# Mutations in a nanobody designed against a DUF861 domain-containing protein

Target, a DUF861 domain-containing protein from Actinomycetota: MPLTVAGITVTDPLGISLEVIGPKPNTLAGAPVESAHEIYAEGRLAIGVWEVTPGSFTTVKNGVSELMHFIAGSGTIVGNDGTTTLIAPGVVLITPDGWSGTWHVSETVRKVYAIVATG

Starting nanobody, numbered sequentially along the chain: QVQLVESGGGLVQAGGSLRLSCAASRRLLLIYGMAWFRQAPGKEREFVAKIDRFTGDTTYGDSVKGRFTISRDNAEYLVYLQMDSLKPEDTAVYYCAALPIGYNTVKEEDFAYWGQGTQVTVSS

Structure prediction before any mutation:
């Protein structure tokens, strides 16, 4: 018998309960609040579900890269490189190490994320 | 909400040692690093040490290099500050702080989560 480990299935990422973290750091407008549930974290990798309520805030990636799969909500993400991403269910955004930008959240955004420490 | 609780402070003679602990609530998700800052009476808060959650890399303030060691227990979301060769100048309130996801700096303004502090007093 080959040695194996259990996979992890999340069948309802839209419905999973999230723990409130608190006010979003670096807020420019509104009062956005983030919540999350960490599904898996090992070594250089963290995977979970995250939510943020409406508002605007800046973010950076320094020493990490992130894959974001948006599953609910709306808004825009404006990279400091000049690109704009519309937030909508089904959109995937990858923010490599060194990326920075601004989020403008119109309706509460939920994403499945994977974050990898780089460097 | 994220809560950080420091412990292990106290009174110690110059040349002595103390070990500070910082316990995070089980809800300290989305953190890239944890750090210690300190504030002496009448002075601004200064960076002491940082440890990255993912890489384990450490960074120290110049005044404590070689005397202080930051470490972590990933299974328990605990961070320690071992303080050796203590001097009266190390007398301060020591704060545990955490960087939110996406930040890997030592700049005080980038730390979003702070403990209430624990007093360390080093007598001559």
């Amino acid at each position: 018998m080959p040695l194996t480990v259990a996979g992890i299935t999340v069948t309802d990422p839209l419905g999973i309960s999230l723990e409130v973290i608190g006010p979003k750091p670096n807020t420019l407008a509104g009062a956005p609040v983030e919540s999350a549930h960490e599904i898996y974290a090992e070594g250089r990798l963290a995977i979970g579900v995250w939510e943020v309520t409406p508002g605007s805030f800046t973010t950076v990636k320094n020493g990490v890269s992130e894959l974001m799969h948006f599953i609910a909500g709306s808004g825009t993400i404006v990279g400091n490189d000049g690109t704009t991403t519309l937030i909508a269910p089904g959109v995937v955004l990858i923010t490599p190490d060194g990326w920075s930008g601004t989020w403008h959240v119109s309706e509460t955004v939920r994403k499945v994320y994977a974050i990898v420490a780089t460097g | 909400q994220v809560q950080l609780v420091e412990s292990g402070g106290g009174l110690v003679q110059a040349g002595g040692s103390l070990r500070l602990s910082c316990a995070a609530s089980r809800r300290l998700l989305l953190i890239y690093g944890m750090a210690w800052f300190r504030q002496a009476p009448g002075k601004e808060r200064e960076f002491v040490a940082k440890i990255d959650r993912f890489t384990g890399d450490t960074t120290y303030g110049d005044s404590v290099k070689g005397r202080f060691t930051i470490s972590r227990d990933n299974a328990e979301y605990l961070v320690y500050l071992q303080m050796d060769s203590l001097k009266p100048e190390d007398t301060a309130v020591y704060y545990c702080a955490a960087l939110p996801i996406g930040y890997n700096t030592v700049k005080e303004e980038d730390f979003a989560y702070w403990g209430q502090g624990t007093q360390v007093t080093v007598s001559s």

All structures and outcomes were computed rather than measured, so every statement about binding is a prediction from a modeled interface.

## 1. R26E/R53E

The binder's Arg26 (CDR1) grazed target Glu19, and its Arg53 (CDR2) formed a salt bridge with target Glu38. With both changed to glutamate, the candidate ranked lower than the starting design. No reliable pose emerged. Placing acids beside two target acids probably caused repulsion, although the mutations were not tested separately.

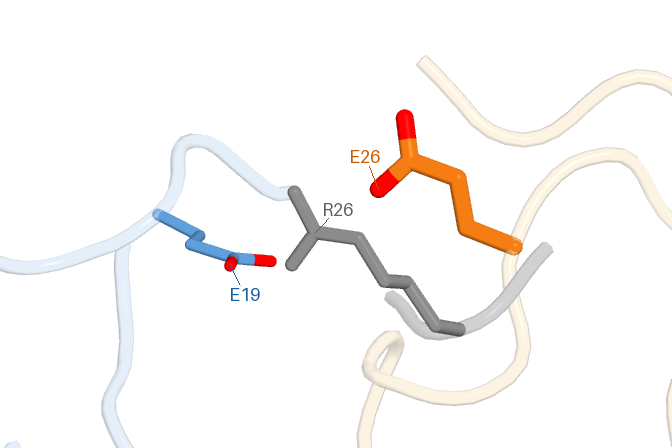
R26E beside target Glu19, with the old side chain in gray, the new one in orange and target residues in blue. The close-ups each come from a single predicted structure, whose polar contacts are dashed; a bond that most other predictions lack is treated as absent in the text.

## 2. L29Q/F54Y/N104H

Leu29 (CDR1) lay against target His37 and Glu38, and Phe54 (CDR2) against target Arg44, Ala46 and Ala117. Asn104 (CDR3) contacted target Asn62, including through a backbone hydrogen bond. The triple mutant was a poorer predicted binder than the starting design. Its placement was uncertain, and with three contact sites altered, no single mutation could be blamed.

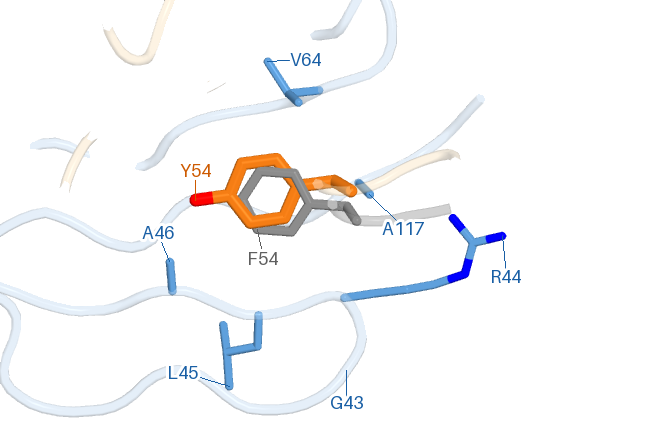
F54Y among target Arg44, Ala46, Val64 and Ala117.

## 3. R26M

Arg26 of CDR1 made only marginal contact with target Glu19. The methionine candidate scored far above the starting design and became the current lead. Met26 packed along target Glu19, Val20 and Ile21, while the binder's Gln1 gained contact with target Gly22. A flexible, nonpolar side chain probably suited this partly hydrophobic strand better than a charged one.

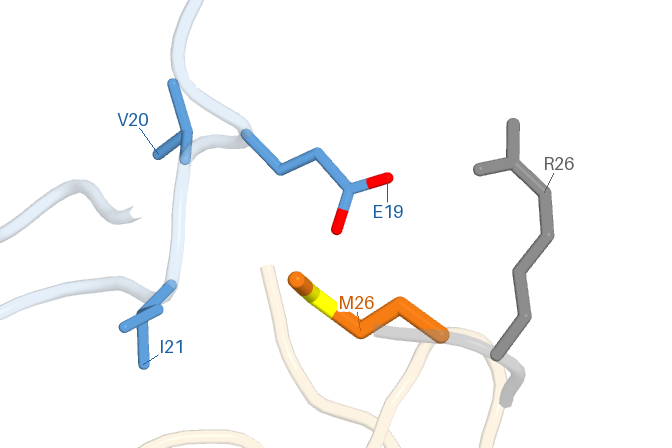
R26M beside target Glu19, Val20 and Ile21.

## 4. L28G

Leu28 in CDR1 had no consistent target contact. Replacing it with glycine left the ranking essentially unchanged, and the current lead was kept. Gly28 brushed target Glu38, and the binder's Tyr113 settled against target Ile21. However, Met26 lost target Val20, and Leu29 lost target Ala36 and Glu38, so gains and losses may have canceled.

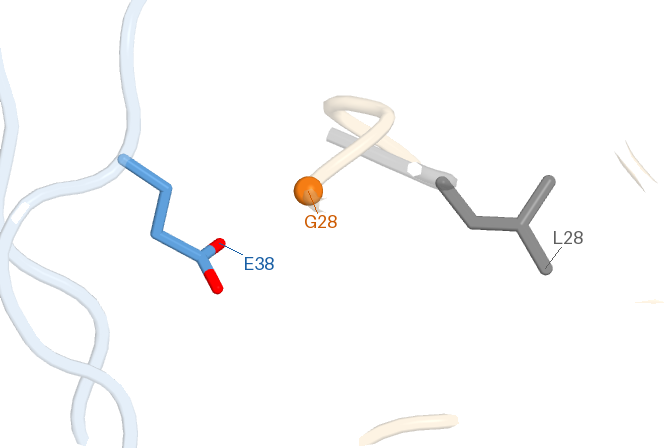
L28G near target Glu38, with the old binder superimposed on the new pose.

## 5. L29F

In the current lead, Leu29 of CDR1 rested on target Ala36 and Glu38. Phenylalanine was strongly disfavored by the calculation. The candidate could not be placed with confidence; the rigid ring may have been too bulky for this arrangement of the loop.

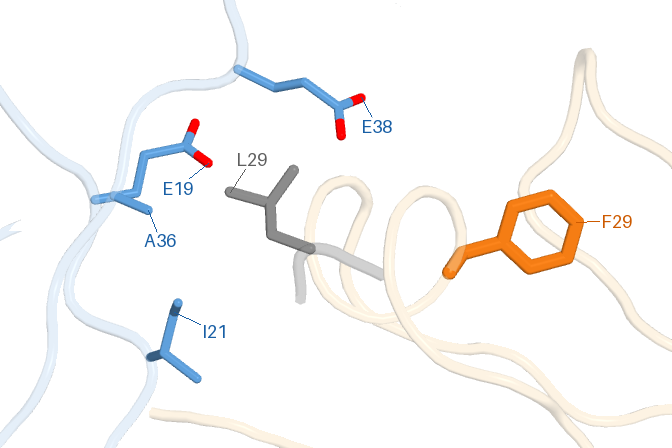
L29F near target Ile21, Ala36 and Glu38, with the variant superimposed on the earlier design's pose.

## 6. R53Y

Arg53 of CDR2 was paired with target Glu38 in a salt bridge. The tyrosine candidate ranked far lower than the current lead. Tyr53 only skimmed Glu38. The charge pair was gone, but a poor fit of the aromatic ring could also have accounted for the drop.

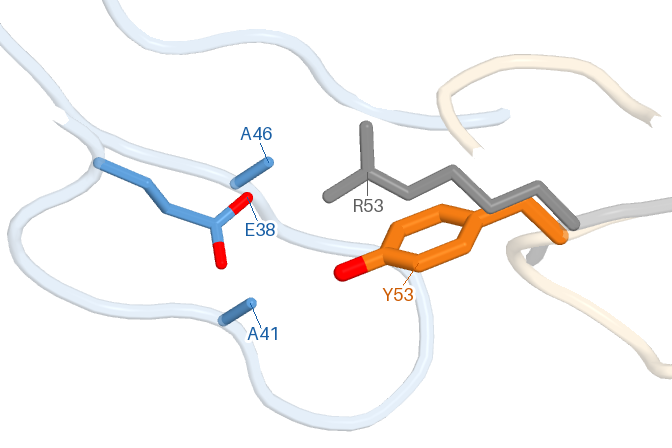
R53Y near target Glu38, Ala41 and Ala46.

## 7. F54Y

The CDR2 residue Phe54 sat against target Arg44 and Ala117. With tyrosine there, the candidate scored below the current lead. Tyr54 kept both contacts and added target Ala46, and the binder's Ile101 reached target Val64. Elsewhere, Val2 lost target Ile21, and Met26 lost target Val20 and Ile21. Accommodating the hydroxyl in a largely nonpolar site may have tilted the binder off that strand.

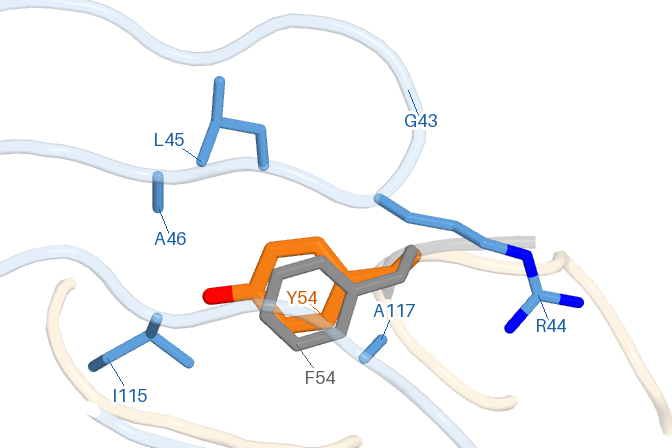
F54Y among target Arg44, Ala46, Ile115 and Ala117.

## 8. G102S/Y113S

In CDR3, Gly102 shared a backbone-to-backbone hydrogen bond with target Asn62, and Tyr113 lightly touched target Ile21, Pro25 and Glu34. The double serine mutant was a much poorer predicted binder than the current lead. No dependable pose was found. Crowding at position 102, loss of the ring at 113, or both may have been responsible.

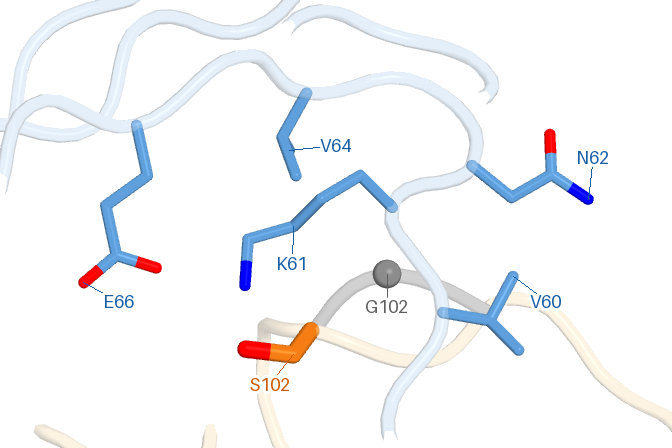
G102S near target Val60, Lys61, Asn62 and Val64.

## 9. L28G/K107D

Neither Leu28 (CDR1) nor Lys107 (CDR3) made lasting contact with the target. The calculation favored this pair of mutations, and the candidate became the current lead. The contact changes of candidate 4 recurred, with a new hydrogen bond from the binder's framework Tyr77 to target Glu38. Since L28G alone had been neutral, K107D appeared to make the difference, at least alongside Gly28. Asp107 formed no steady contact, so its effect was presumably indirect.

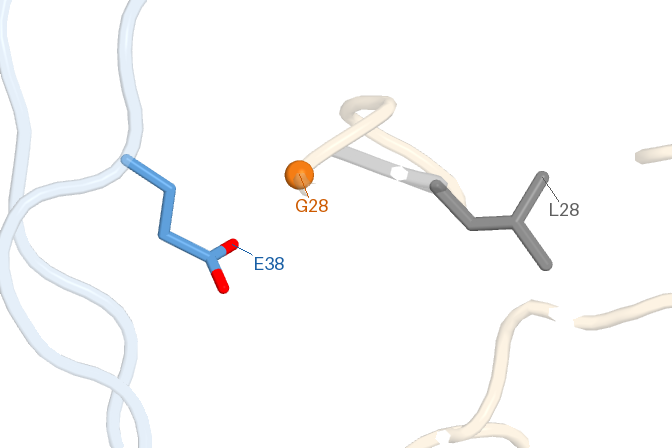
L28G near target Glu38, with the old binder overlaid on the new pose.

## 10. R27Q/G102D/Y113A

Arg27 (CDR1) grazed target Glu19. In CDR3, Gly102 held its backbone bond to target Asn62, while Tyr113 packed against target Ile21 and hydrogen-bonded to target Glu34. This candidate scored far below the current lead.

Gln27 lay against Glu19, and Asp102 formed a salt bridge with target Lys24 but sat near the like-charged Glu34. Ala113 had no stable contact. The binder's Val2 moved its backbone bond from Ile21 to target Val20, and Met26 and Leu30 both left Ile21. New contacts, Leu30 with target Glu38 and Tyr103 with the target Thr58 backbone, apparently did not compensate. The pattern suggested a slipped interface, attributable to no one mutation.

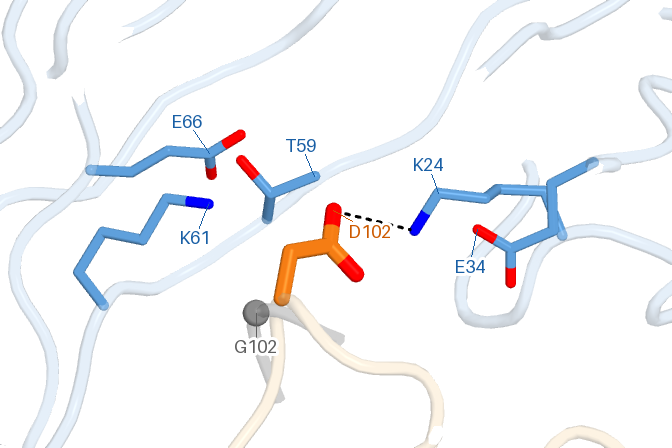
G102D near target Lys24 and Glu34, with the old binder superimposed on the new pose.

## 11. L29F/Y32N/T105S

In CDR1, Leu29 now lay on target Ile21, and Tyr32 on target Gly63 and Val64. Thr105 (CDR3) had no persistent contact. The triple mutant ranked higher and replaced the current lead.

Phe29 kept the Ile21 contact, Asn32 lightly touched target Asn62 and Val64, and Ser105 stayed off the target. The binder's Phe54 gained Val64, perhaps using room vacated by Tyr32, while Leu30 lost target Ala36. The contrast with candidate 5 suggested that Phe29 depended on its surroundings, possibly on Gly28, but no mutation could be credited individually.

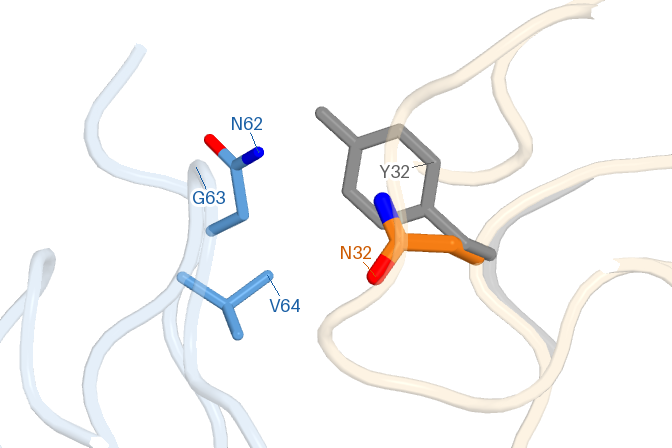
Y32N beside target Asn62, Gly63 and Val64.

## 12. L30I/A112L

The binder's Leu30 (CDR1) was seated against target Trp50 and Tyr113, and its Ala112 (CDR3) against target Pro25. The calculation heavily disfavored this candidate relative to the current lead. Ile30 kept target Tyr113 but lost Trp50. Leu112 still met Pro25, whereas the binder's Pro100 no longer did. Isoleucine's branching may have shortened its reach, and the larger Leu112 may have displaced Pro100.

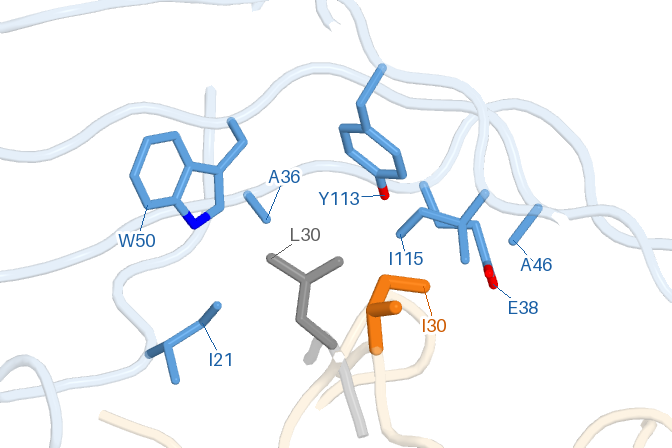
L30I among target Ile21, Ala36, Trp50 and Tyr113.

## 13. F54N

Phe54 of CDR2 now contacted target Arg44, Ala46, Val64 and Ala117. Asparagine at this position gave a far poorer predicted binder than the current lead. The model yielded no trustworthy pose, probably because a small polar amide could not fill the mostly hydrophobic site.

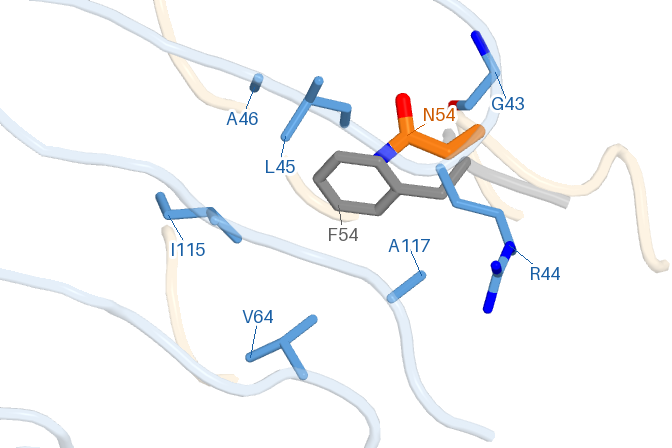
F54N near target Arg44, Ala46, Val64 and Ala117, with the variant overlaid on the earlier design's pose.

## 14. R53I

Arg53 of CDR2 still formed its salt bridge with target Glu38. The isoleucine candidate scored about level with the current lead, which was retained. Ile53 made no steady contact, but the neighboring Phe54 gained target Ile115. The salt bridge thus seemed dispensable here, perhaps offset by the added packing. Candidate 6 may therefore have suffered from the tyrosine itself, though its background differed.

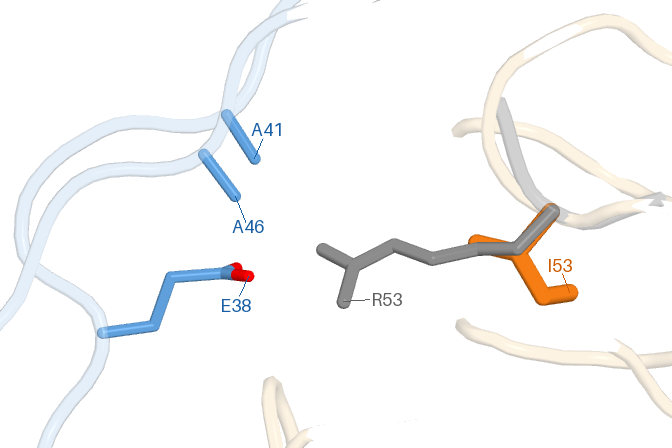
R53I near target Glu38, Ala41 and Ala46.

## 15. F54P/G102Y

Phe54 (CDR2) occupied the site lined by target Arg44, Ala46, Val64 and Ala117, and Gly102 (CDR3) bonded to the target Asn62 backbone. The double mutant ranked far lower than the current lead. Its pose remained unresolved. Proline removed the aromatic packing, and tyrosine added bulk at a close backbone approach; either could have disrupted the interface.

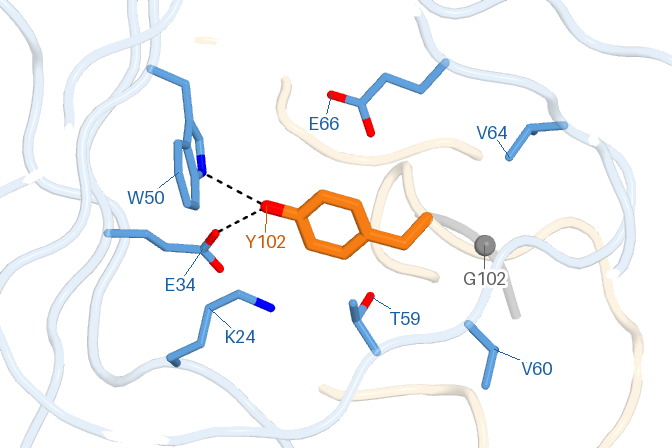
G102Y near target Lys24, Glu34, Trp50 and Val60.

## Final design and the preferences of the target

The best design overall was candidate 11, carrying R26M/L28G/L29F/Y32N/T105S/K107D. It ranked far higher than the starting design, with a confidently predicted interface.

Final sequence: QVQLVESGGGLVQAGGSLRLSCAASMRGFLINGMAWFRQAPGKEREFVAKIDRFTGDTTYGDSVKGRFTISRDNAEYLVYLQMDSLKPEDTAVYYCAALPIGYNSVDEEDFAYWGQGTQVTVSS

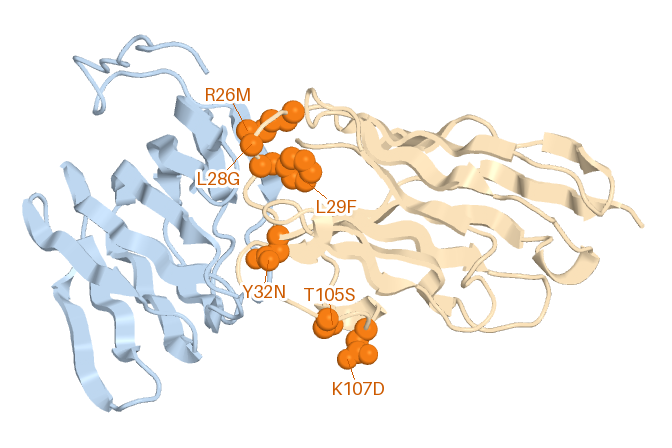
The final complex, with the target in pale blue, the binder in pale orange and side chains that differ from the start as orange spheres.

The predictions favored nonpolar coverage of the target strand around Ile21, provided by the binder's Val2, Met26, Phe29 and Tyr113. Val2 also bonded to that strand's backbone, and the binder's Tyr113 to target Glu34. Methionine at 26 gave the clearest single gain, whereas phenylalanine at 29 was favored only in combination with other mutations.

A second anchor was the binder's Phe54, among target Arg44, Ala46, Val64 and Ala117, where a plain aromatic ring was preferred to tyrosine or asparagine. In CDR3, Gly102 bonded to the target Asn62 backbone, supported by Ile101 on target Val64 and Ile115 and by Tyr103 at target Asn26 and Val60. Every candidate that replaced the binder's Gly102, Tyr113, Leu30 or Ala112 ranked far lower, though always with more than one mutation.

Position 53 tolerated arginine or isoleucine, while tyrosine was disfavored. Overall, the predictions favored close hydrophobic packing and preserved backbone hydrogen bonds, and argued against acids facing target Glu19, Glu34 or Glu38 and against added bulk at binder positions 102 and 112.